User: What surface does this 75-residue minibinder cover on the bacterial molybdopterin synthase sulfur carrier subunit?

Target: MNLTIKYYAFLRDKAGVSSEVIDVDIRTAEELYNLLNEKYQFQIDKSQLRVAVNDEFVDFNTSLVGNDKVVFIPPVAGG

Starting binder: QPLSPNQQKIKNFIKKVQELLGTSSKPEEELVKLAHDASGFSLEYVKDLIEALRFVEMLEQFFENGVKYLKKLNQ

Reply: It covers a hydrophobic patch of strands and loops, including target Y8, F57, V71 and I73, bordered by basic residues and the C-terminal tail. All structures and outcomes here are predictions, so experiments might show something different.

User: Binder E51, in helix 3, forms a salt bridge with target K6 and touches Y8. Is E51D predicted to raise, lower or preserve binding?

Reply: It raises predicted binding and becomes the baseline. D51 keeps both contacts and adds hydrogen bonds to target Y8, probably because the shorter acid fits closer.

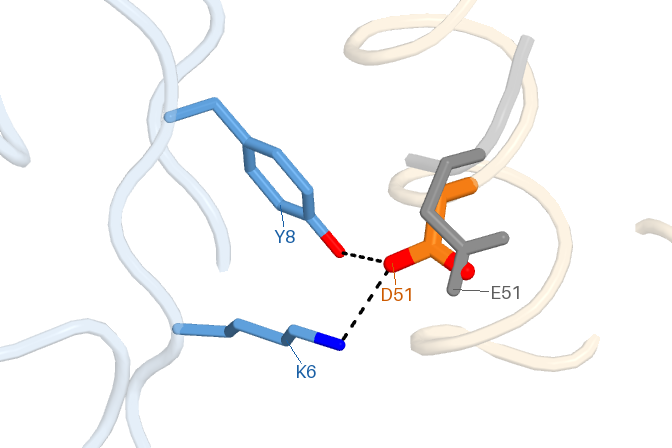
E51D is shown with the old side chain gray, the new one orange, and target K6 and Y8 blue. Only one of the repeated predictions is pictured each time, with dashes for its possible hydrogen bonds; a bond that most other predictions lack is treated as absent in the text.

User: In helix 3, Y45 hydrogen-bonds to target P74 and lies along the tail, while F55 covers target T4, K6 and K69. Is modelled binding better with Y45R and F55V?

Reply: No, far worse. The binder docks differently, with R45 near the like-charged target R50 and V55 against target Y8 and the tail. Losing two aromatic anchors may explain it.

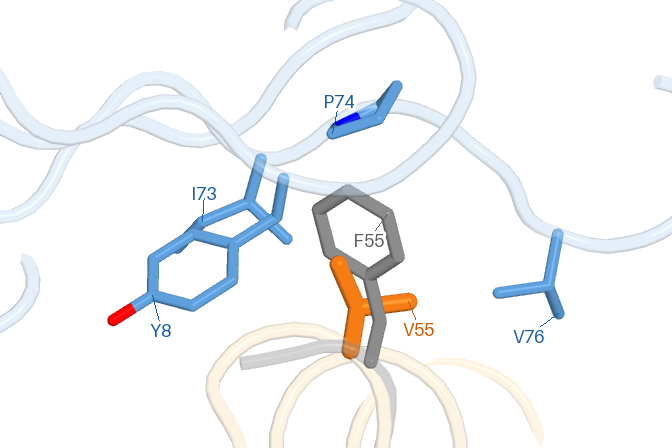
F55V is shown with target Y8, I73, P74 and V76, the old binder overlaid on the new pose.

User: V56 ends helix 3, touching target A52 and V71 and bonding to the D55 backbone. With V56N, would predicted binding strengthen?

Reply: No, it would weaken greatly, and no reliable pose emerges. A polar amide probably suits this hydrophobic spot poorly.

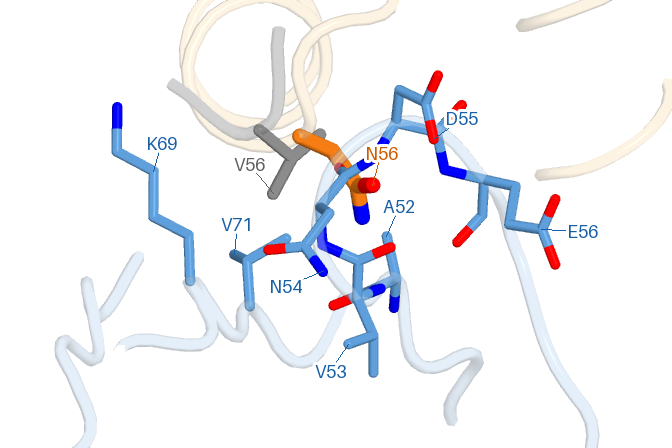
V56N is overlaid on the earlier pose, near target A52, D55 and V71.

User: Does pairing V56I at that spot with D51N, beside target K6 and Y8, enhance computed binding?

Reply: No, it is essentially unaltered, so the baseline stays. N51 loses the salt bridge and hydrogen bonds, while I56 also reaches target F57. Added packing may offset the polar losses.

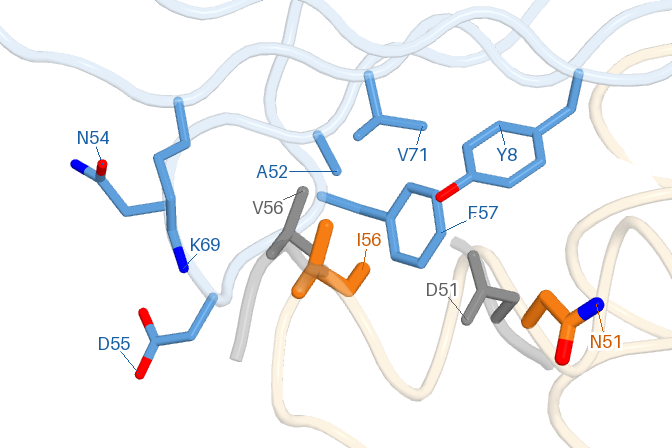
V56I and D51N are shown with target Y8, A52, F57 and V71.

User: Binder A52, in helix 3, sits against target Y8 and V71. Does A52Y raise, lower or preserve predicted binding?

Reply: It lowers it sharply. In a different pose, Y52 hydrogen-bonds to the target tail's backbone. The original arrangement probably lacks room for the ring.

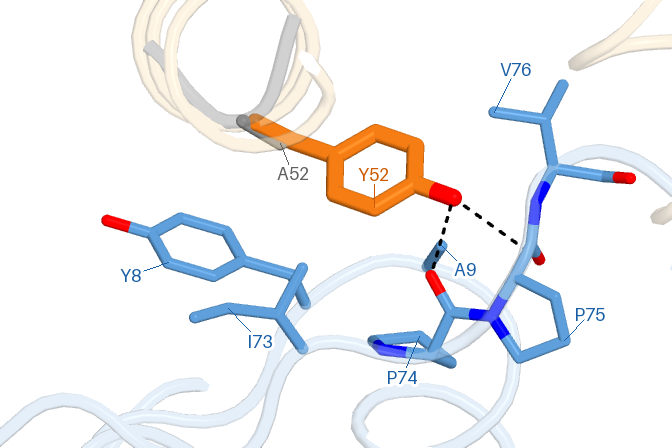
A52Y is shown with target Y8, A9 and I73 to V76, the old binder overlaid on the new pose.

User: Binder loop residue F41 rests on target V76. Is the binder expected to bind better with F41Y?

Reply: Yes, better, and this variant becomes the baseline. Y41 touches target A77 as well, which may help hold the tail.

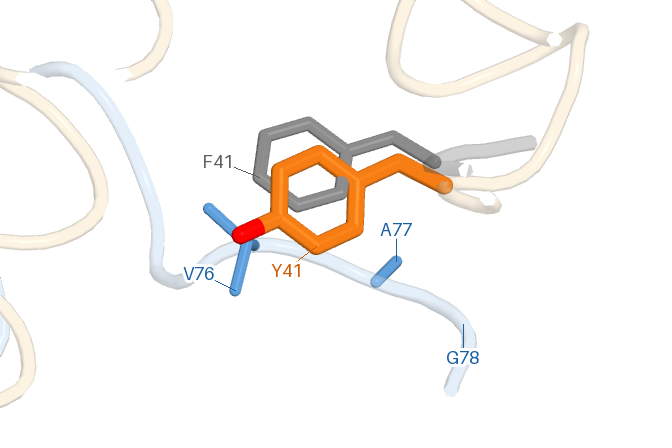
F41Y is shown with target V76, A77 and G78.

User: Binder L49, in helix 3, contacts target I73, and loop residue E57 pairs with target K69. Would L49V with E57D strengthen modelled binding?

Reply: Yes, it would, and both carry forward. V49 only grazes target I73, D57 keeps the salt bridge, and binder L3 now meets target R50. These contacts do not clearly explain the gain.

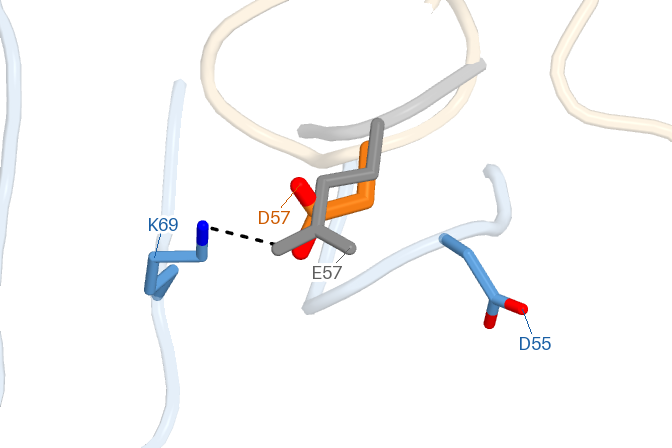
E57D is shown with target D55 and K69.

User: K16, in helix 1, has no lasting contact. Y41 touches target V76, V56 meets target A52, N54 and V71, and loop residue M58 covers target D55 and F57. Does the K16S, Y41F, V56G, M58A variant enhance predicted binding?

Reply: No, it reduces it greatly. F41 still touches target V76, but G56 keeps only its backbone bond and A58 scarcely reaches target D55. Lost hydrophobic packing is a likely cause, though no replacement is isolated.

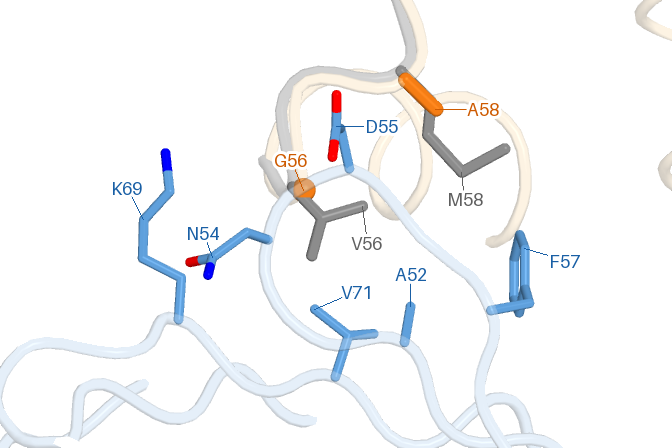
V56G and M58A are shown with target A52, D55, F57 and V71.

User: In helix 1, N6 hydrogen-bonds to target Q48, and I10 nestles among target L49, R50 and I73 to P75. Do N6I and I10N together raise, lower or preserve computed binding?

Reply: They lower it. I6 stays in contact without the hydrogen bond, and N10 retains only target R50. Each site seems to prefer its original polarity, though either could dominate.

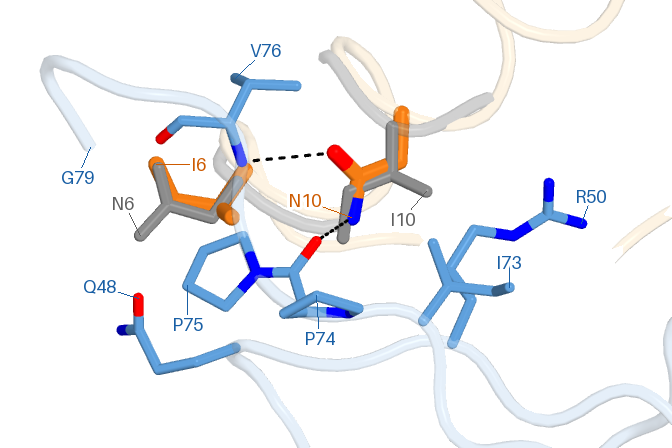
I10N and N6I are shown with target Q48, R50, I73 and P75.

User: K71, in the binder's second strand, makes no lasting target contact. Is predicted binding better with K71R?

Reply: No, about the same, so K71 stays. Arginine keeps the charge and likewise remains off the interface.

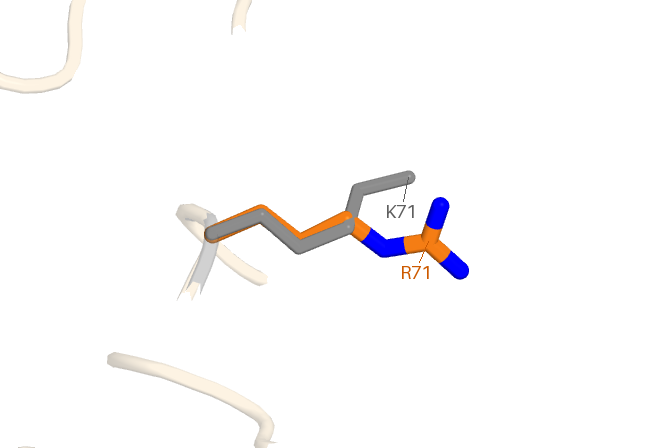
K71R is shown with no target residue nearby.

User: Binder A52 now touches target Y8 and I73, with a backbone hydrogen bond to Y8. Would A52V strengthen modelled binding?

Reply: No, it would weaken instead. V52 adds target V71 but loses that bond, suggesting that even modest bulk displaces the helix.

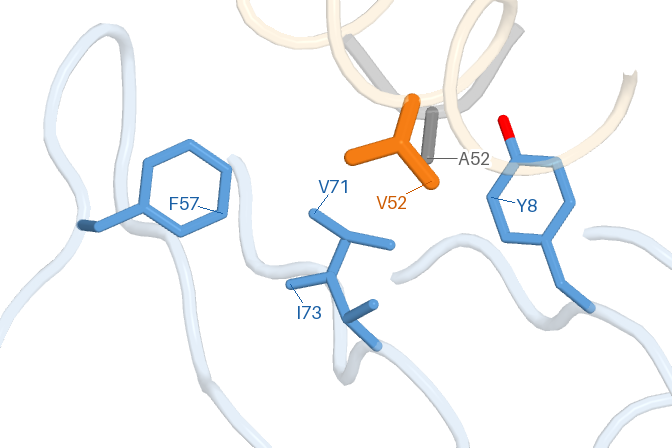
A52V is shown with target Y8, F57, V71 and I73.

User: L3, in the opening loop, touches target R50, Y41 and Y45 hold the target's tail, and M58 covers target D55 and F57. Does the L3Q, Y41L, Y45L, M58R variant enhance predicted binding?

Reply: No, it reduces it greatly. L41 and R58 keep their partners, but Q3 hardly reaches target R50, and L45 loses target P75 and the hydrogen bond to P74. A looser hold on the tail may contribute.

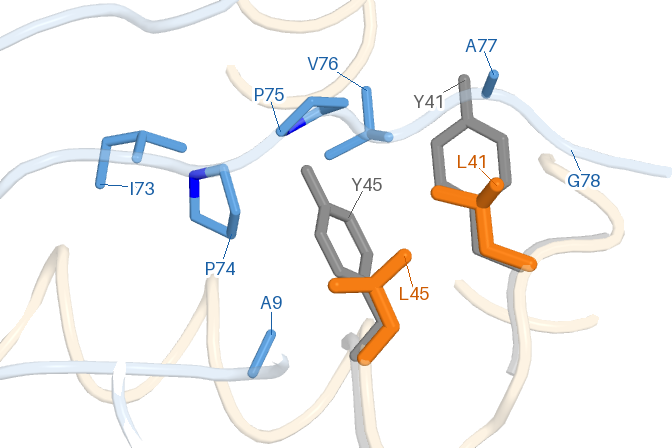
Y45L and Y41L are shown with target A9 and I73 to G78.

User: V46, in helix 3, has no regular target partner. Does V46T raise, lower or preserve computed binding?

Reply: It roughly preserves it, and the baseline stands. T46 is similar in size and also makes no lasting contact.

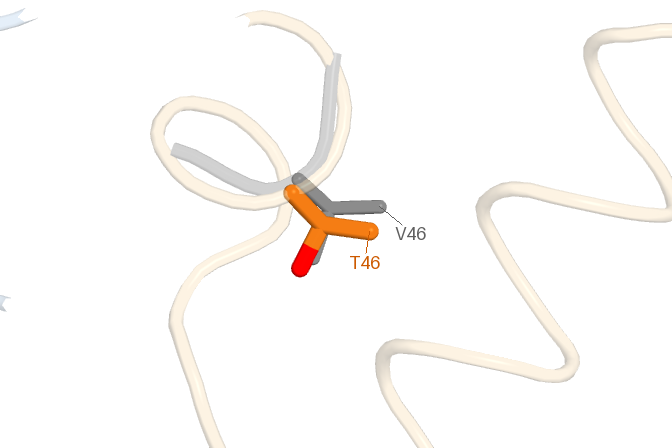
V46T is shown with no target residue nearby.

User: V46 and binder loop residues S25 and L59 lie off the interface, while V56 meets target A52, N54, D55 and V71. Is predicted binding better with S25P, V46T, V56L and L59I?

Reply: Yes, better, and all four join the baseline. Only L56 contacts the target, at A52 and V71, while binder S42 gains a backbone bond to target A77. Leucine may fit better, or proline may stiffen its loop. V46T alone changes little, and the others cannot be separated.

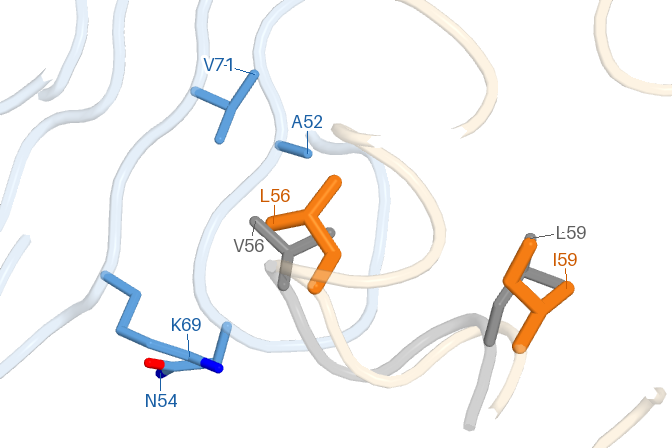
V56L and L59I are shown with target A52, N54, K69 and V71.

User: Q7, in helix 1, hydrogen-bonds to the backbone of target K46 and L49. Would Q7N strengthen modelled binding?

Reply: No, it would weaken sharply. The pose shifts, and N7 bonds to target V58 and D59 instead. Asparagine is probably too short for the original bonds.

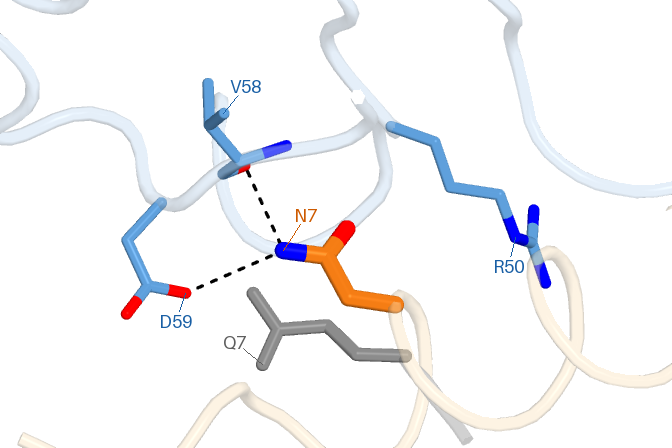
Q7N is shown with target R50, V58 and D59, the old binder overlaid on the new pose.

User: Binder F55 lies across target K6, K69 and V71. Does the F55G variant enhance predicted binding?

Reply: No, it reduces it. G55 only brushes target K6, Y8 and D55. Removing the ring probably costs packing, and glycine may also loosen helix 3.

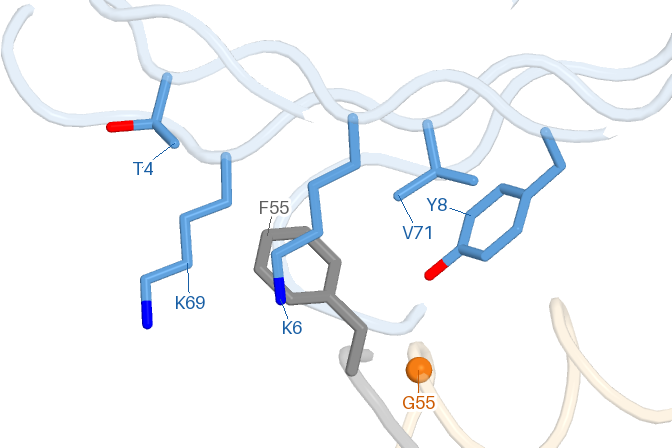
F55G is shown with target T4, K6, Y8, K69 and V71.

User: Which design comes out best, and what does this target want?

Reply: The best carries S25P, F41Y, V46T, L49V, E51D, V56L, E57D and L59I, and is predicted to bind far better than the start.

Final binder: QPLSPNQQKIKNFIKKVQELLGTSPKPEEELVKLAHDASGYSLEYTKDVIDALRFLDMIEQFFENGVKYLKKLNQ

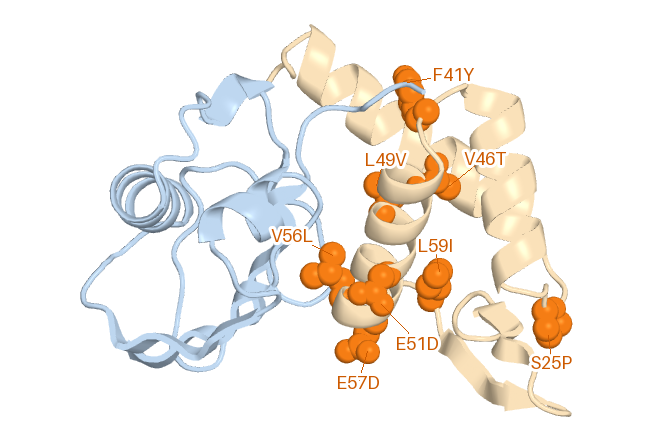
The final complex shows the target in pale blue and the binder in pale orange, with changed side chains as orange spheres.

The predictions favor a hydrophobic center: binder I10 against target I73 and P75, an aromatic F55 over target K6, K69 and V71, an aliphatic residue such as L56 on target A52 and V71, and M58 on target F57. They also favor tyrosines at binder 41 and 45 along the tail. Support for positions 10, 45 and 58 comes from contacts and combined replacements only.

Around that center, they favor glutamine at binder 7 to reach the target backbone, aspartate at 51 for target K6 and Y8, and a small alanine at 52. Binder E44 and D48 pair with target R12, and D57 with target K69. The predictions argue against enlarging binder 52, shortening 7, removing the ring at 55, or making 56 polar.